The target is a DUF2442 domain-containing protein from Actinomycetota, and the sequence used here may be just one domain of it. The site of interest consists largely of loops, with contributions from helices and strands, and it mixes charged and hydrophobic side chains.

Target sequence: MRSTPLLVSATPTEGYGVHVVFEDGTAGDVDLSYLPDRGGVFAPLQDEEYFGRLRADAEAGTIVWPNDADIAPETLYAHARGRQAATA

The binder is a 121-residue nanobody, starting from this sequence: QVQLVESGGRLVQTGGSLRLSCAASGDTDNIAKMGWFRQAPGKEREFVAAIRIFSRITYYADSVAGRFTISRDNAKNTVALQMNSLKPEDTAIYYCAAKVARPDGDAYDYWGQGTQVTVSS

This is the structural model for those sequences.
Amino acid sequence: MRSTPLLVSATPTEGYGVHVVFEDGTAGDVDLSYLPDRGGVFAPLQDEEYFGRLRADAEAGTIVWPNDADIAPETLYAHARGRQAATA
Amino acid sequence: QVQLVESGGRLVQTGGSLRLSCAASGDTDNIAKMGWFRQAPGKEREFVAAIRIFSRITYYADSVAGRFTISRDNAKNTVALQMNSLKPEDTAIYYCAAKVARPDGDAYDYWGQGTQVTVSS
Repeated sequence: MRSTPLLVSATPTEGYGVHVVFEDGTAGDVDLSYLPDRGGVFAPLQDEEYFGRLRADAEAGTIVWPNDADIAPETLYAHARGRQAATA
Repeated sequence: QVQLVESGGRLVQTGGSLRLSCAASGDTDNIAKMGWFRQAPGKEREFVAAIRIFSRITYYADSVAGRFTISRDNAKNTVALQMNSLKPEDTAIYYCAAKVARPDGDAYDYWGQGTQVTVSS
């Protein structure tokens, strides 16, 4: 199985929504509202302003928050593909 | 507090393989990354490999890429370092390290006591 394409960009939308674009052109809006409830490294995400400080980290190939919490890129990619084809 | 315990270091011959293990215990809920560092006599400690706990994304020093593999055991807060094609220059004390999730540092917060790896020619 080939690895997940690299994440190119991640832009907060509303609430816990993020618009993601991968290097293979896959794009979509993903809802990450489930993350704050996991606690541990994700507990600070209960603050939506802090959630919005996410970035697409080129070295990691996924979303990373300032406290170095991240998510599996294959989870993010699967959520992006579960939506209608990219709005382009 | 987090305690890290390494195991698996021993004497092997050039070309051989070893597997190191590091077990984390204590307040492990906030660990974001674990890794391996090594220090040979008279040299500075150098990075070897790291793994992000949740994403499982891995990083390797150029000197070990393709020969070493870091992995995480799903059932425990343990990481392993599989070392293949060992060379005499891999001889060092190998330290496990853990970084907690916090915004103000890229330094590793907790360190094990180290395990000796010796590669004979």

Structures and binding changes alike are computer predictions, not lab measurements. Numbering runs sequentially along each chain rather than following an antibody scheme. Each mutant is made from, and compared with, the best design so far, called the template. The first template is the starting nanobody, which the model cannot place on the target with confidence.

## S55→M

Binder S55, in the CDR2 loop, has no reliable contacts to inspect. The binder is altered by S55→M, and its predicted grip on the target loosens. The mutant's placement is also uncertain, so contacts cannot explain the loss.

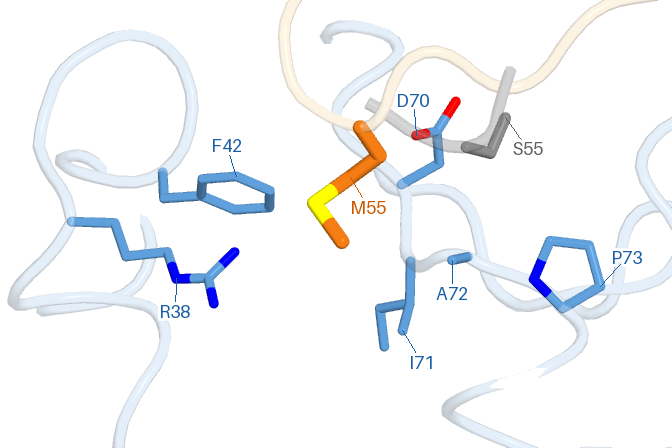
S55→M near target R38, F42, D70 and P73, with the old side chain gray, the new one orange and target residues blue. Each close-up shows one of several predicted models, with close polar atoms joined by dashes; a bond that most other predictions lack is treated as absent in the text.

## R52→M

R52→M removes a positive charge from the binder's CDR2, at a position whose partners are unresolved. Evaluated for its effect on predicted binding, the substitution is unfavorable. No trustworthy pose emerges to show why, and arginine stays.

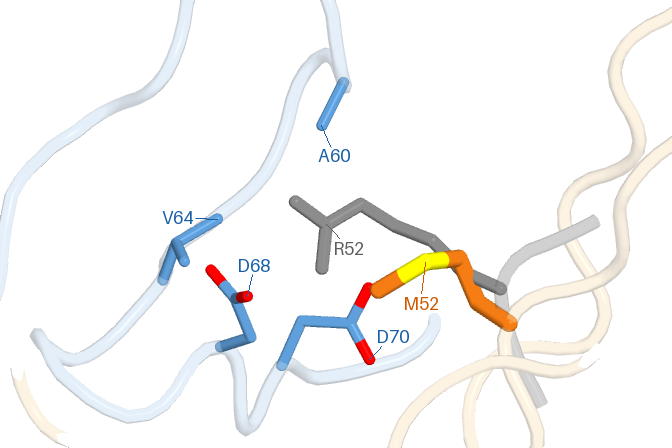
R52→M with target A60, V64, D68 and D70.

## S55→R

S55→R puts a long, positive side chain in place of the binder's small serine, whose contacts are unknown. According to the model, it decreases binding. The complex remains too uncertain to interpret.

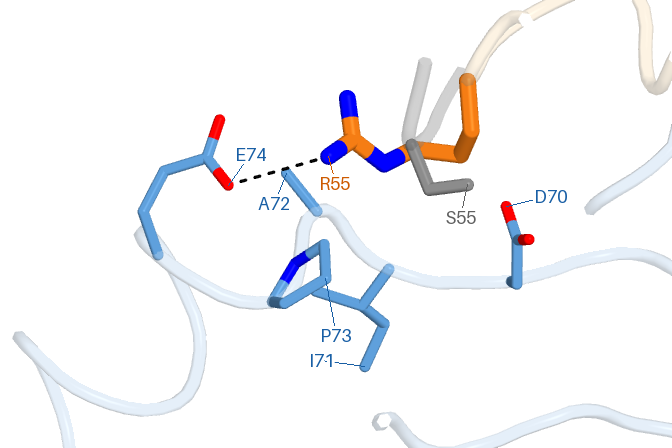
S55→R beside the target stretch from D70 to E74.

## R52→E

The binder is altered by R52→E, which reverses the charge of an arginine with no established partner. Its computed hold on the target weakens. There is no dependable pose, but methionine and glutamate both falling short suggests that the positive charge is useful.

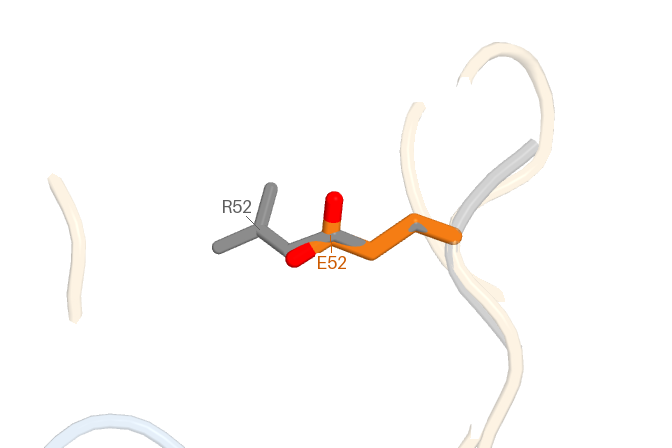
R52→E with the old binder laid onto the new pose and no target residue close enough to draw.

## F54→L

F54→L trades an aromatic ring in the binder's CDR2, its contacts undetermined, for a smaller hydrophobic group. The predicted effect on binding is unfavorable. The ring may matter, though there is no reliable structure to confirm it.

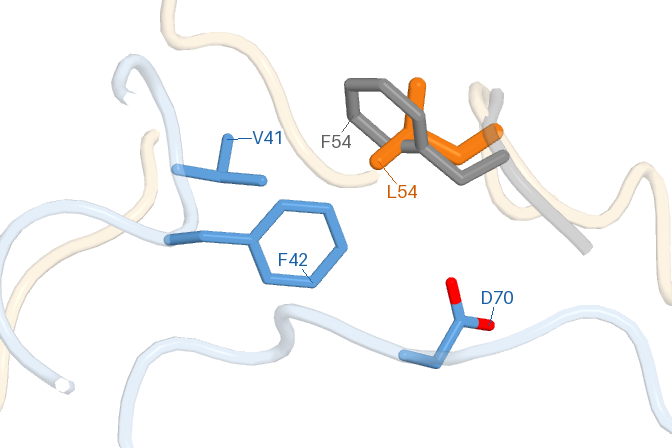
F54→L with target V41, F42 and D70.

## S55→N

S55→N keeps binder position 55 polar while adding bulk, with the serine's partners still undefined. In the model, binding decreases. The placement stays doubtful, but polarity alone appears not to replace serine.

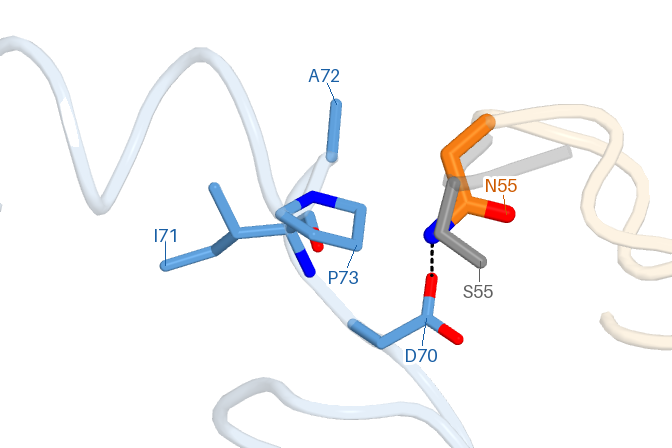
S55→N next to target D70, I71, A72 and P73.

## Y59→W

Binder Y59, also in CDR2, cannot be assigned contacts in this template. Y59→W enlarges its ring system, and the predicted grip slackens. Without a settled pose, the cause is unclear.

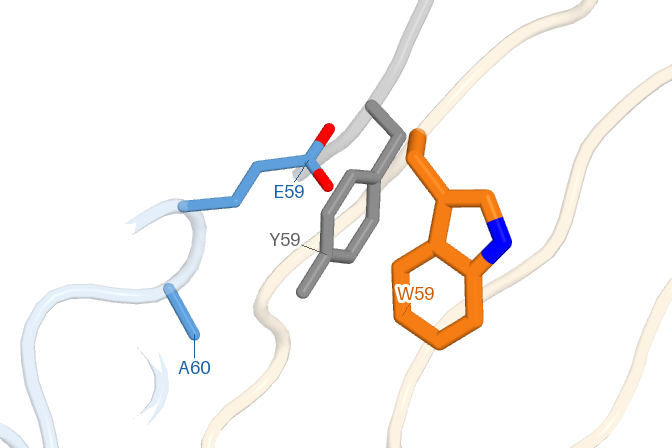
Y59→W with target E59 and A60.

## S55→I

S55→I gives the binder a branched, hydrophobic side chain where serine has no known partner. The computed verdict on binding is unfavorable. The pose is again unreliable, although every replacement for this serine so far has been larger, hinting at a size limit.

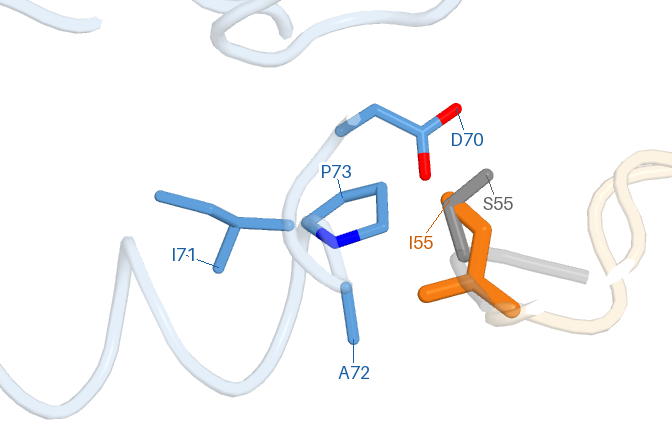
S55→I alongside target D70, I71, A72 and P73.

## A101→R

A101→R adds length and positive charge to the binder's CDR3, at an alanine whose contacts are unresolved. According to the model, it reduces binding. No credible pose accounts for this, and the starting nanobody remains the template.

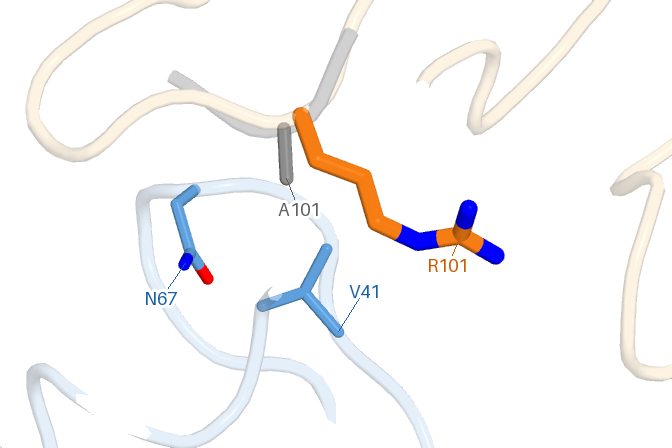
A101→R with target V41 and N67.

## K33→R

The binder is altered in CDR1 by K33→R, replacing a lysine of undetermined contacts with another positive residue. Its predicted grip tightens.

The model now places the nanobody with confidence, and R33 forms a salt bridge with target D68. Since the charge is unchanged, the gain probably comes from geometry: arginine reaches farther, and its flat guanidinium group pairs well with a carboxylate. This mutant becomes the template.

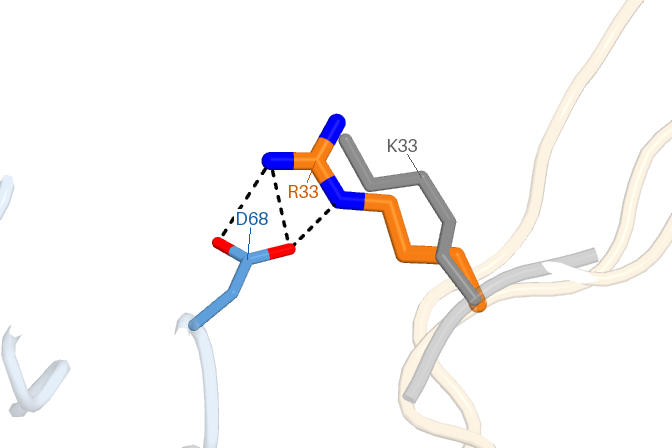
K33→R with target D68.

## Y59→L

In the new template, binder Y59 rests against target E59. Y59→L is evaluated, and the prediction for binding is unfavorable.

Leucine only grazes E59. Elsewhere, binder I57 gains contact with target T62 and P73, but binder D29 loses its backbone hydrogen bond to target V41. Leucine probably lacks the reach and flat face of tyrosine, which is retained.

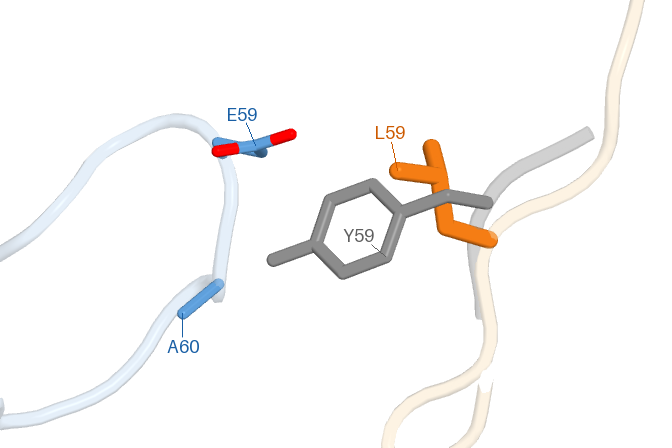
Y59→L beside target E59 and A60.

## Y59→K

Y59→K swaps the binder ring lying against target E59 for a flexible, positive chain. According to the model, binding decreases.

Lysine does form a salt bridge with E59, but such a pair may barely repay the cost of shedding water and fixing a mobile side chain. With tryptophan and leucine also faring worse, tyrosine's particular shape seems to count for more than charge matching.

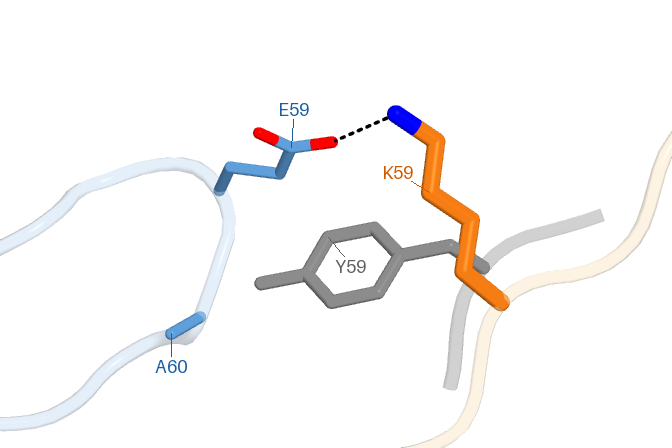
Y59→K near target E59 and A60.

## A101→D

Binder A101 nestles against target V41 and N67. The binder is altered by A101→D, and its modelled hold loosens.

Aspartate loses V41 and only brushes N67, while neighbouring binder R102 loses its backbone hydrogen bond to N67. New packing of binder A32 on target D68 and binder P103 on target P66 does not compensate. Taken with the arginine result, this suggests a spot suited to a small, uncharged side chain.

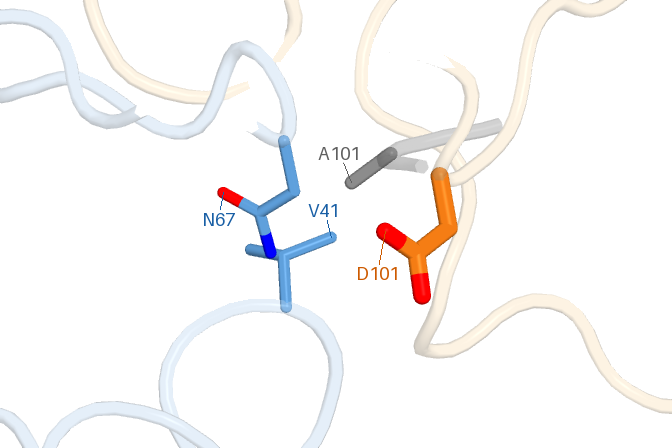
A101→D with target V41 and N67.

## I57→H

I57→H replaces a binder CDR2 isoleucine that sits against target A60. For predicted binding, the call is favorable.

Histidine keeps the A60 contact and also lies against target E59. A flat, polar ring plausibly suits this partly charged surface better than a purely hydrophobic side chain does. H57 joins R33 in the template.

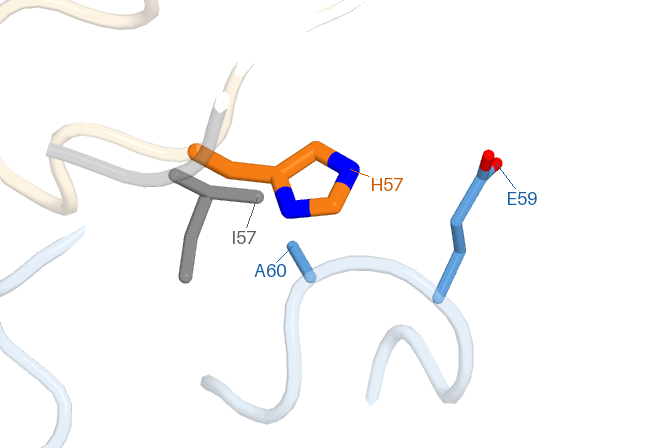
I57→H with target E59 and A60.

## P103→D

Binder P103, in CDR3, makes only glancing contact with target P66 and N67. According to the model, P103→D increases binding.

Aspartate forms a salt bridge with target R53 and a hydrogen bond to target Y50, and it packs against Y50 and P66. The likely reason for the gain is that a carboxylate can engage polar partners that proline's ring cannot. D103 is carried forward.

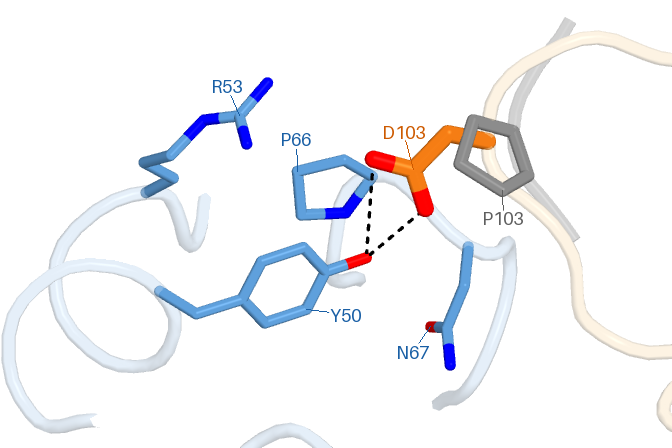
P103→D among target Y50, R53, P66 and N67.

## S55→T

In the current template, binder S55 hydrogen-bonds to target D70 through both its backbone and its side chain. S55→T adds just a methyl group, and the predicted grip loosens sharply.

Threonine keeps a hydrogen bond to D70 and presses against target F42 and D70, but the backbone bond disappears and the pose shifts. Binder D29 loses its bond to target V41, and binder R52 loses both its bond to the target D68 backbone and its packing on D70. Binder R33 and F47 pick up contacts with target E59, without making up the loss. Crowding is the likely cause, consistent with all the larger residues tried here. Serine stays.

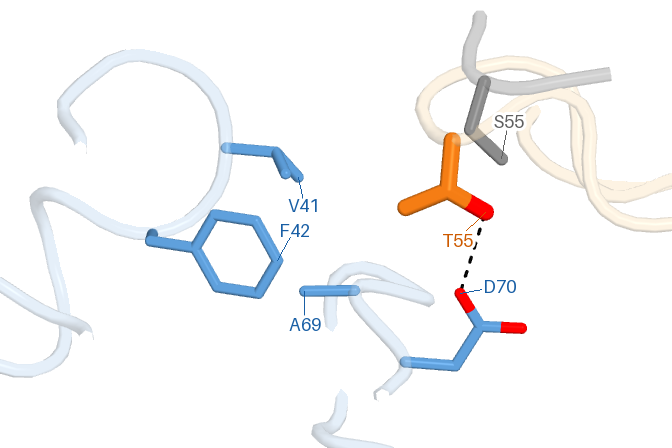
S55→T with target V41, F42, A69 and D70, the old binder laid onto the new pose.

## R52→P

Binder R52 forms salt bridges with target D68 and D70, hydrogen-bonds to the D68 backbone and lies against D70. R52→P is evaluated, and the predicted effect on binding is strongly unfavorable.

The model can no longer settle on a placement. Like methionine and glutamate, proline removes the positive charge that this acidic loop appears to need, and it may also distort the binder's backbone. The template is unchanged.

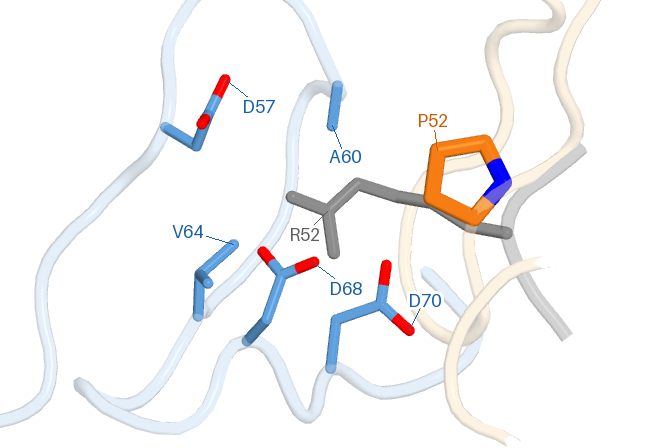
R52→P laid onto the earlier design's pose, with target D57, A60, V64, D68 and D70.

## The final design

The best design combines K33→R, I57→H and P103→D. It is predicted to bind far better than the starting nanobody, and its interface is modelled with confidence.

Final sequence: QVQLVESGGRLVQTGGSLRLSCAASGDTDNIARMGWFRQAPGKEREFVAAIRIFSRHTYYADSVAGRFTISRDNAKNTVALQMNSLKPEDTAIYYCAAKVARDDGDAYDYWGQGTQVTVSS

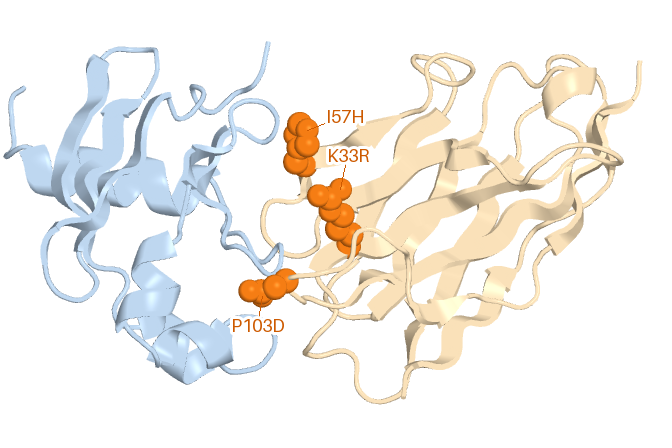
The whole final complex, with the target pale blue, the binder pale orange and side chains that differ from the start as orange spheres.

## What this target wants

The predictions favor positive side chains around the target's acidic loop. Binder R33, R52 and K99 all pair with target D68, and R52 also reaches D70. Arginine is preferred at binder positions 33 and 52, along with a small serine at 55 to hydrogen-bond with D70.

Around that core, the model favors aspartate at binder 103 for target Y50 and R53, and histidine at 57 and tyrosine at 59 for the patch at target E59 and A60. Binder F54 covers target V41 and F42, while a compact A101 fits against V41 and N67. Backbone hydrogen bonds link binder D29 to target V41 and binder R102 to target N67, although side chain preferences at those positions are untested.

The predictions argue against removing the charge at binder 52, enlarging 55 even by a methyl group, putting a larger, charged residue at 101, or giving up the rings at 54 and 59. A new salt bridge is no guarantee either: it accompanies a predicted gain at 103, where the old residue made little contact, but a loss at 59, where it replaces a ring already packed against the target.